Edits to a minibinder against a KwaB-like protein

Target, a Kiwa anti-phage protein KwaB-like domain-containing protein from Gammaproteobacteria (possibly a single domain): MRSGKGVFFTTHKTRVVKMTDDVLRLNNNFIFAKIGQSYLINNINAFEKELGFDKIIHTKAEQYSSSIESRGLVHNLEKFNKRLKNETHFARKFVKVFKNSAVIEQELSNEEIISFAMSKSFYENKLKLTADGNQFDLNSIQRCSYFLQLLDDEFLKSELTGMNYIARAKDRASS

Starting binder, 65 residues: MKTYDVEFYDKDGKLLRAIRSTKFDDIRVAFFEVLDDNPGNVTAKIRIEDENGKIENITLHILRN

Structure prediction before any mutation:
């Protein structure tokens, strides 16, 4: 990797073949093509790796995990923090939840979050509380996932049909 | 020491963000935040000025599909 001079233009494993008509042809794992003074970034994952997005995501996730710890919602964050450190997709989801979730935005109390989770058979069967009932016990990988899903406000009930859904992607709508 | 001026545009040419910094880390964070907040295609227009006043202009068209 070249340093300093070509910070945005470091060649990846993908070959860049010069074309006579300002059209570049790549023969393998396409990352970018140069067209005049412009670069077409086709492989977003490679671009993100080159810019170190994983480090940014993990740093933000660690900071936000400290916020979860301080509010006392979870008994032991050891496994949750291990997943945040080792799994970029888990960490990225946590960062988005902390930024965008209505649960976080509306500052729902620990009691409100716990009461909701225990009132739904879906979460009651997948999440466990401490003996005093005041904190989640996240002692498995699966519980960490369901806890994050809960914080992401993914359990929704249709007003039209009464059906319950787990919704990973949501656009907010006015009522 | 280089100075980075970056303007981010959406697919329709609307300015999403502009940033000027001498720290590349600030530019990396800006790219992360803009791409995280904007799931469609993004164009980044980058002006880099080195310590001798030499200027390099670069345009990145970032495809999200």
């Amino acid at each position: 990797m070249r340093s300093g001079k070509g910070v945005f233009f470091t060649t990846h494993k993908t070959r860049v073949v010069k074309m006579t008509d300002d059209v570049l042809r790549l023969n393998n794992n396409f990352i970018f093509a140069k067209i005049g003074q412009s670069y077409l970034i086709n492989n977003i994952n490679a671009f993100e790796k080159e810019l170190g997005f994983d480090k940014i995501i993990h740093t933000k996730a660690e900071q936000y995990s400290s916020s979860i710890e301080s509010r006392g919602l979870v008994h032991n964050l050891e496994k949750f923090n291990k997943r945040l450190k080792n799994e970029t997709h888990f960490a990225r989801k946590f960062v988005k939840v902390f930024k965008n979730s209505a649960v976080i935005e509306q500052e729902l109390s620990n009691e409100e979050i716990i009461s909701f989770a225990m009132s739904k058979s879906f979460y009651e069967n997948k999440l466990k509380l401490t003996a005093d009932g005041n904190q989640f016990d996240l002692n498995s990988i699966q519980r960490c996932s369901y806890f994050l899903q809960l914080l992401d406000d993914e359990f929704l009930k249709s007003e039209l049909t009464g059906m319950n859904y787990i919704a990973r992607a949501k656009d907010r709508a006015s009522s | 020491m280089k100075t980075y001026d970056v303007e981010f545009y959406d697919k329709d040419g609307k300015l999403l963000r502009a940033i000027r910094s001498t720290k590349f880390d600030d530019i990396r964070v800006a790219f992360f935040e803009v791409l995280d907040d904007n799931p469609g295609n993004v164009t980044a227009k980058i002006r880099i000025e080195d310590e001798n006043g030499k200027i390099e202009n670069i345009t990145l068209h970032i495809l999200r599909n």

The site had two parts. The binder's first helix lay against target Phe47, Leu51, Phe53, Ile56 and Ile57, with its acidic residues reaching target Lys60, Lys96 and Lys99. The binder's fourth strand paired with the target backbone at Gln37, Tyr39 and Ile41. All structures and binding effects here were model predictions, and experiments might show something different.

Mutant 1. The V29Q/D36K variant was predicted to bind far worse than the starting design, the current lead. No reliable pose emerged. Binder Val29 had touched target Ile56, and binder Asp36 had formed a salt bridge with target Lys96. A polar replacement for the first or charge repulsion at the second could have been responsible.

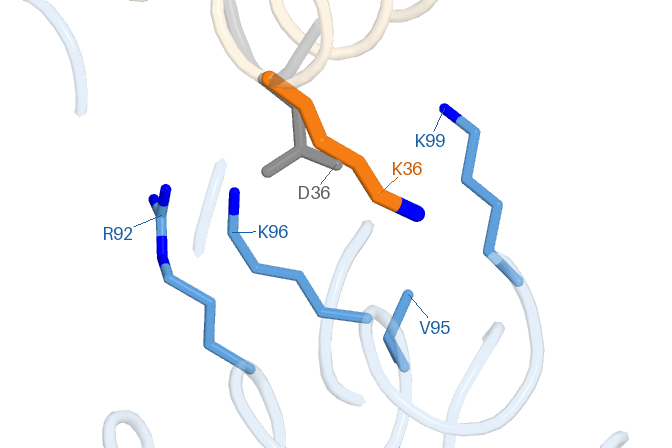
D36K laid onto the earlier pose near target Arg92, Val95, Lys96 and Lys99, with the old side chain gray, the new orange and target residues blue. Throughout, dashed lines are the polar contacts of just the one model drawn; a bond that most other predictions lack is treated as absent in the text.

Mutant 2. When F32L was introduced, predicted binding declined sharply and the pose became uncertain. Binder Phe32 had rested against target Phe53, Ile56, Ile57 and Lys60. Leucine kept the hydrophobic character, so its shorter, branched shape was the likely problem.

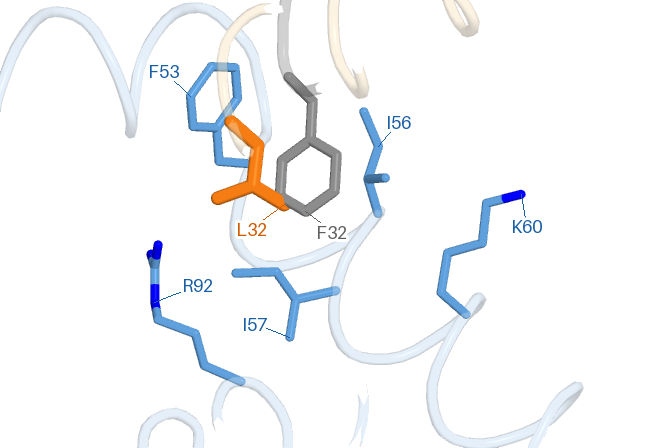
F32L with target Phe53, Ile56, Ile57 and Lys60.

Mutant 3. Following I27V and R28Y, the binder was expected to bind less tightly. Binder Arg28 had hydrogen-bonded to the backbone of target Leu51 and Gly52, whereas Tyr28 bonded to target Glu48 and touched Phe53 and Ile57. Position 27 made no steady contact either way. The binder shifted, gaining contacts through Phe24 and Asp26 but pulling Val29 off target Ile56 and Phe31 off target Phe47 and Leu51, apparently a poor trade.

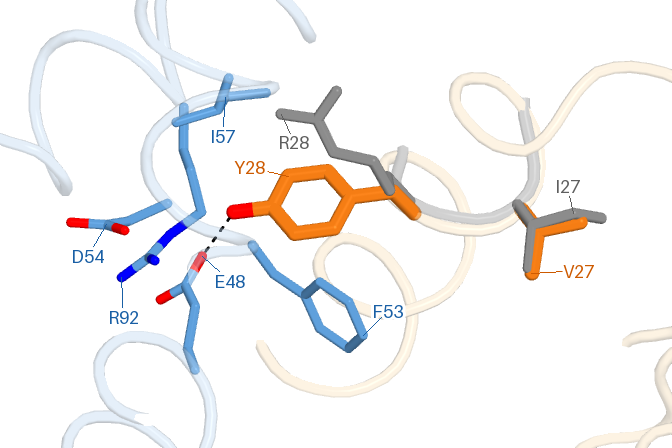
R28Y and I27V near target Glu48, Phe53 and Ile57, with the old binder laid onto the new pose.

Mutant 4. Modelled affinity following F31Y and L60V decreased greatly, and the binder could not be placed reliably. Binder Phe31 had contacted target Phe47, Leu51 and Phe53, and binder Leu60 had contacted target Tyr39, Ile41 and Phe47. Both edits thus bore on one nonpolar patch, which may have rejected the added hydroxyl, the shorter side chain or both.

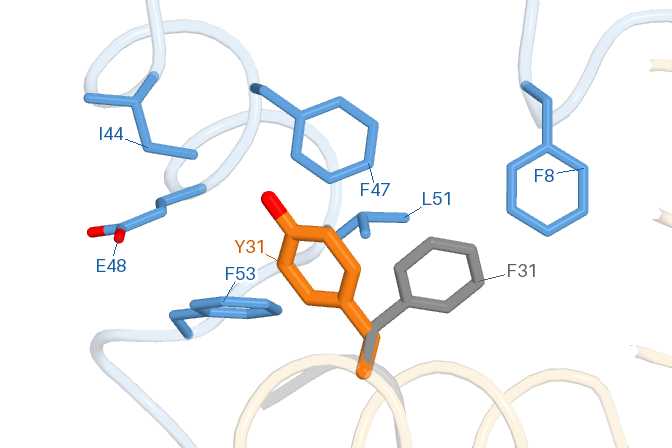
F31Y laid onto the earlier pose beside target Phe47, Leu51 and Phe53.

Mutant 5. The bottom line on R28F was much poorer predicted binding, with no dependable pose. A phenyl ring could not supply the hydrogen bonds that binder Arg28 had given the target backbone, and it may also have been too rigid to lie along target Leu51 and Ile56.

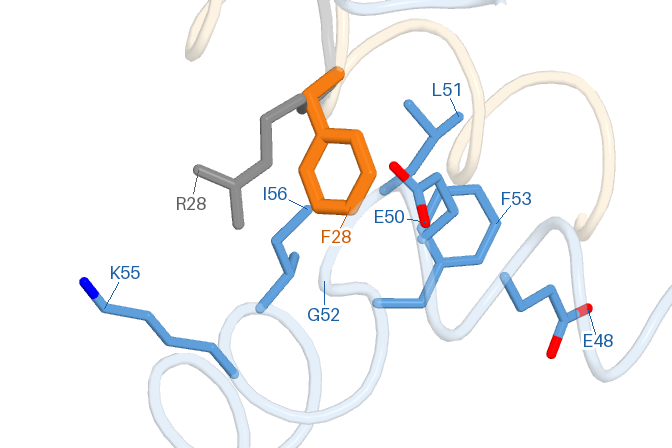
R28F laid onto the earlier pose beside target Leu51, Gly52 and Ile56.

Mutant 6. The K2Q/L60Q variant was expected to bind far worse, and its position was unresolved. Binder Lys2, in a loop, had no steady target contact. Suspicion therefore fell on binder Gln60, which would have put a polar amide against target Ile41 and Phe47.

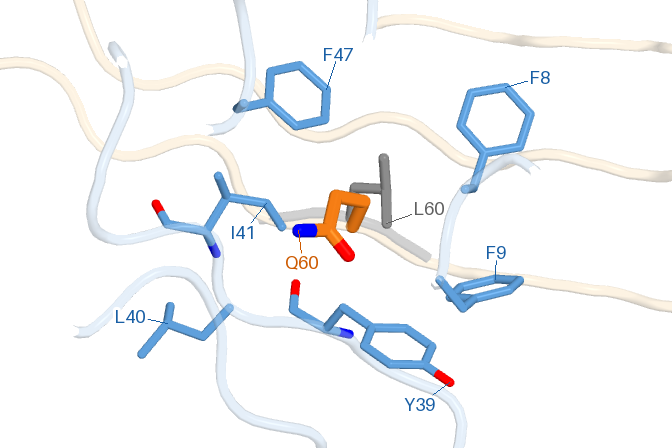
L60Q laid onto the earlier pose beside target Tyr39, Ile41 and Phe47.

Mutant 7. With R28L introduced, computed binding declined steeply and no trustworthy pose remained. Leucine might have suited target Leu51 and Ile56, but it lacked arginine's reach and charged tip. Together with R28F, this suggested that hydrophobicity alone was insufficient here.

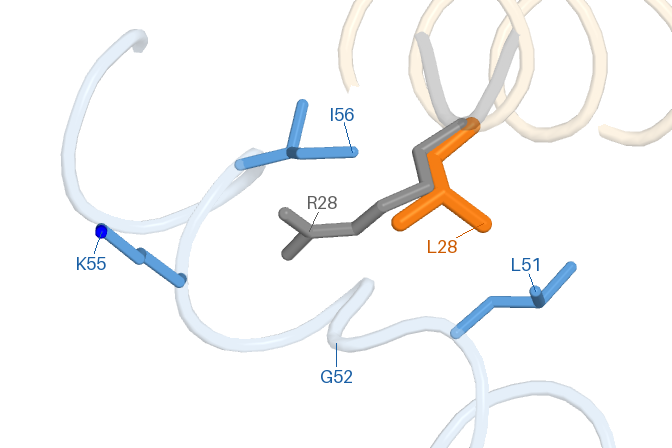
R28L laid onto the earlier pose beside target Leu51, Gly52 and Ile56.

Mutant 8. Following L63Y and R64G, the binder was predicted to bind far less tightly, without a clear pose. Binder Leu63 had touched target Leu40 and paired with the Ile41 backbone, while binder Arg64 had covered target Ile44. Tyrosine may have crowded the strand's end, and glycine may have loosened it while leaving target Ile44 uncovered.

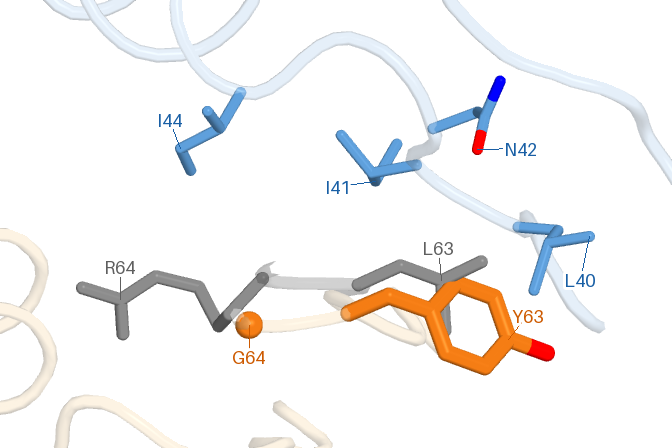
L63Y and R64G laid onto the earlier pose near target Leu40, Ile41 and Ile44.

Mutant 9. Predicted affinity following I46Y and N57A fell heavily, and the docking was uncertain. Binder Ile46, in the third strand, had no steady target contact, and binder Asn57 only grazed target Gln37. The contacts did not explain the loss, though a disturbed binder fold was possible.

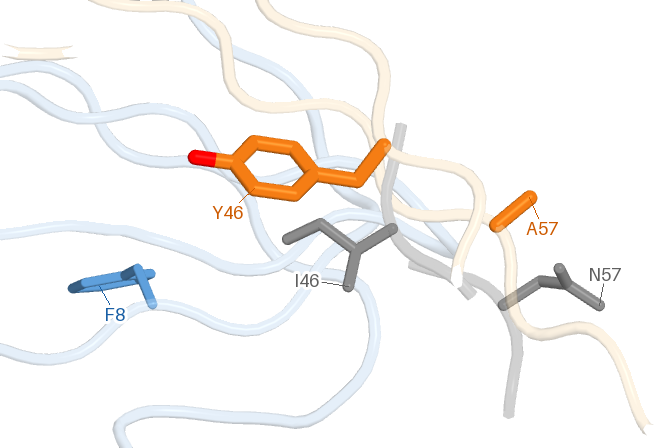
I46Y and N57A with target Phe8.

Mutant 10. The verdict on V29N and F32N was much poorer modelled binding, with no credible pose. Both binder positions had lain against target Ile56. Small polar asparagines, which also favor helices poorly, probably could not cover that hydrophobic surface.

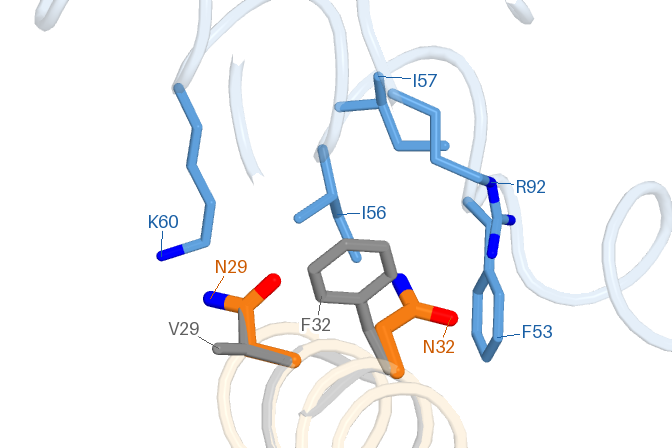
F32N and V29N laid onto the earlier pose near target Phe53, Ile56 and Ile57.

Mutant 11. The F31Y/E33F variant was predicted to bind worse, and its pose was unreliable. Binder Phe33 could not keep the salt bridge from Glu33 to target Lys60, and binder Tyr31 again brought a hydroxyl to a nonpolar patch. The drop was smaller than in mutant 4, but neither isolated F31Y.

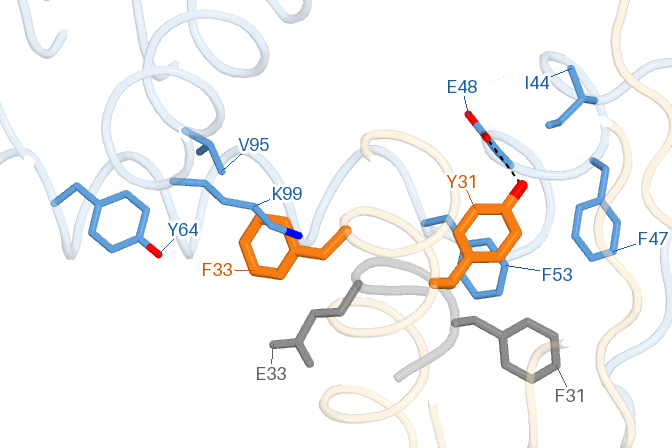
F31Y and E33F with target Phe47, Phe53, Val95 and Lys99.

Mutant 12. When F32M was introduced, predicted binding held about steady, and the edit was not kept. Binder Met32 retained target Phe53, Ile56 and Ile57 but lost Lys60. Among changes elsewhere, binder Glu33 reached target Lys99 and binder Asp36 lost its bridge to target Lys96. Long, flexible methionine seemingly fitted where leucine and asparagine had not.

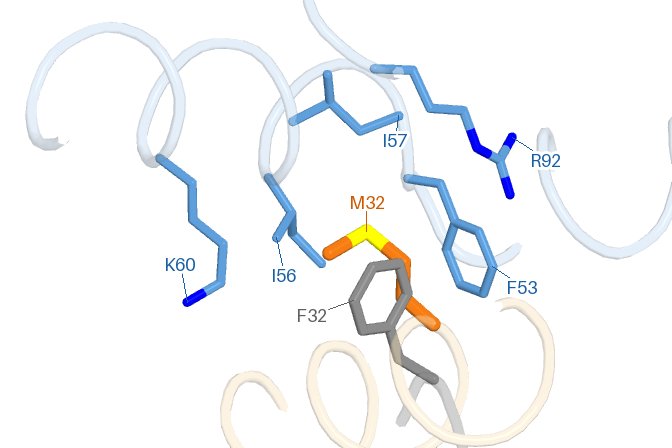
F32M with target Phe53, Ile56, Ile57 and Lys60.

Mutant 13. Following F24L and L60E, the binder was expected to bind far less tightly and found no convincing pose. Binder Phe24 had touched target Leu51, which leucine might not reach. Burying the charge of binder Glu60 against target Ile41 and Phe47 seemed the greater cost, although the pairing left that unproven.

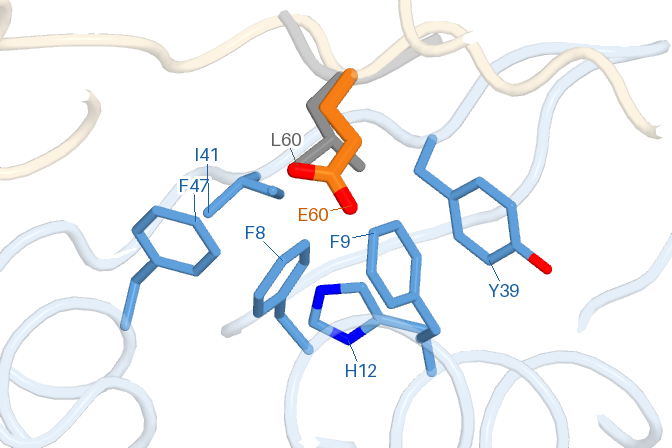
L60E with target Tyr39, Ile41 and Phe47.

Mutant 14. Computed affinity following L35V and I46H decreased markedly, leaving the pose in doubt. Binder Leu35 had reached target Phe47 and Phe53, and valine, shorter and less suited to a helix, may have left a gap. Binder Ile46, away from the interface, could also have mattered through the fold.

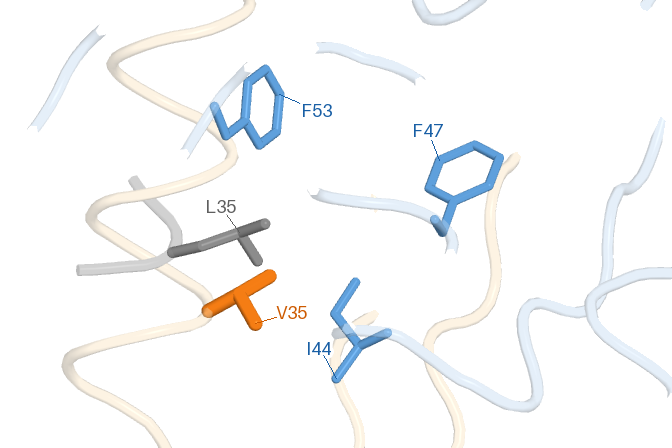
L35V with target Ile44, Phe47 and Phe53.

Mutant 15. The bottom line on E33D was improved predicted binding, and it became the current lead. Binder Asp33 kept the salt bridge to target Lys60, and binder Leu63 gained side-chain contact with target Ile41. The shorter acid may have held the bridge with less flexibility, but the contacts explained little.

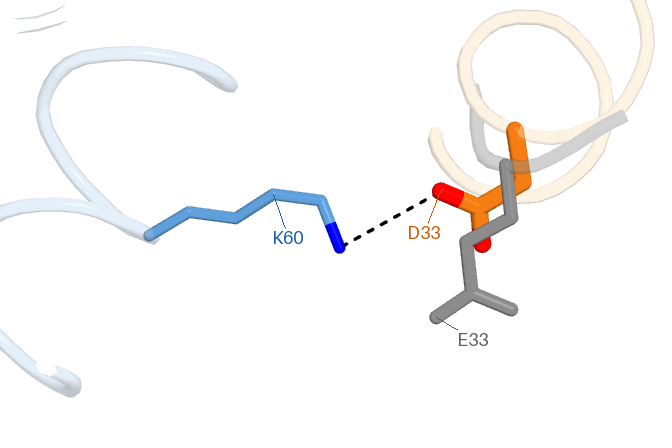
E33D with target Lys60.

Mutant 16. The V29Y/D36L variant was predicted to bind better than the current lead, and replaced it. Binder Tyr29 kept target Ile56 and added Lys60. Binder Asp36, by then bridged to target Lys99, gave way to a leucine lying against target Arg92 and Lys96, presumably along their nonpolar stems. Binder Asp33 switched from target Lys60 to Lys99, binder Phe32 gained target Val95, and binder Asp37 hydrogen-bonded to target Asn100. Broader packing plausibly helped, though neither edit was tested alone.

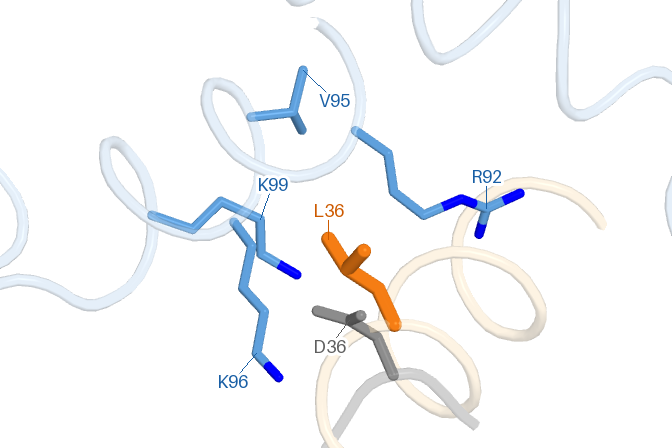
D36L with target Arg92, Val95, Lys96 and Lys99.

Mutant 17. When L35F and N52D were introduced into the current lead, modelled binding was essentially unchanged, and neither was kept. Binder Phe35 retained target Phe47 and Phe53 and added Glu48, while the binder's fourth strand gained contacts with target Leu26 and Ile41. Binder loop position 52 stayed clear of the target. There appeared to be room for a ring, without evident benefit.

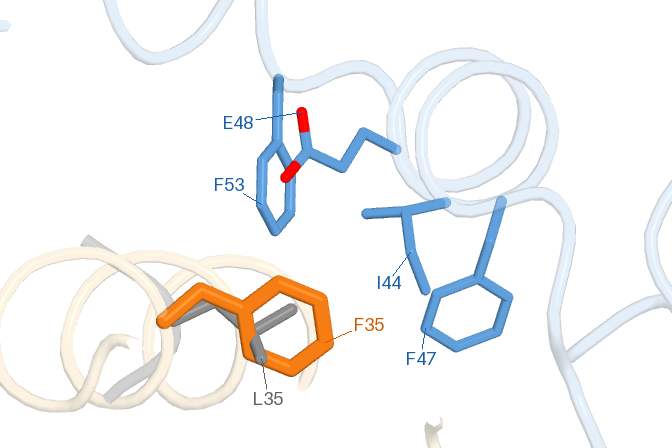
L35F with target Phe47, Glu48 and Phe53.

Mutant 18. Following M1P and T3I, the binder was predicted to bind about as tightly as the current lead, which stayed. Neither N-terminal position made steady target contact before or after, consistent with the result, and the only gain was binder Phe24 touching target Leu51.

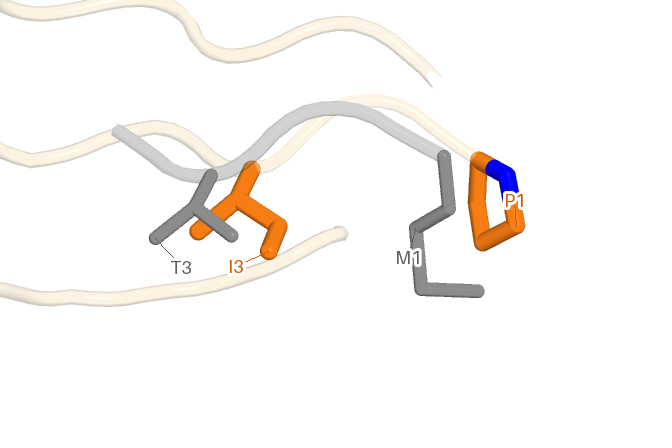
M1P and T3I, with no target residue close enough to be drawn.

The best design was mutant 16, carrying V29Y, E33D and D36L. It had a confidently modelled interface and was predicted to bind far better than the start.

Final binder: MKTYDVEFYDKDGKLLRAIRSTKFDDIRYAFFDVLLDNPGNVTAKIRIEDENGKIENITLHILRN

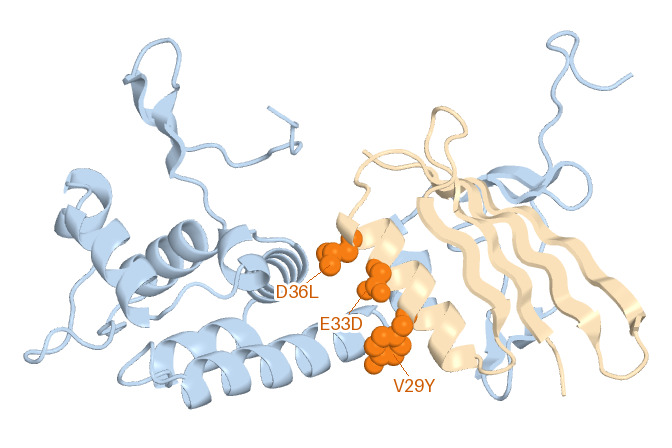
The final complex, with the target pale blue, the binder pale orange and side chains that differ from the start as orange spheres.

The predictions favored a hydrophobic helix face over target Phe47, Leu51, Phe53, Ile56 and Ile57: on the binder, Phe31, phenylalanine or methionine at 32, and leucine or phenylalanine at 35. They also favored the fourth strand paired with target Gln37, Tyr39 and Ile41, with binder Leu60 against target Phe47 and binder Leu63 and Arg64 left intact. Binder Arg28 outperformed every replacement tried, although its backbone hydrogen bonds were absent from the final model.

At the target's basic rim, the preferred arrangement was binder Tyr29 and Leu36 lying along target Lys60, Arg92 and Lys96, with binder Asp33 and Asp37 bridging to target Lys99. The clearest things to avoid were leucine at binder position 32 and phenylalanine or leucine at 28. On the weaker evidence of paired edits, the predictions also disfavored small polar residues at 29, polar residues at 31, 32 and 60, valine at 35 or 60, lysine at 36, and replacement of binder Ile46.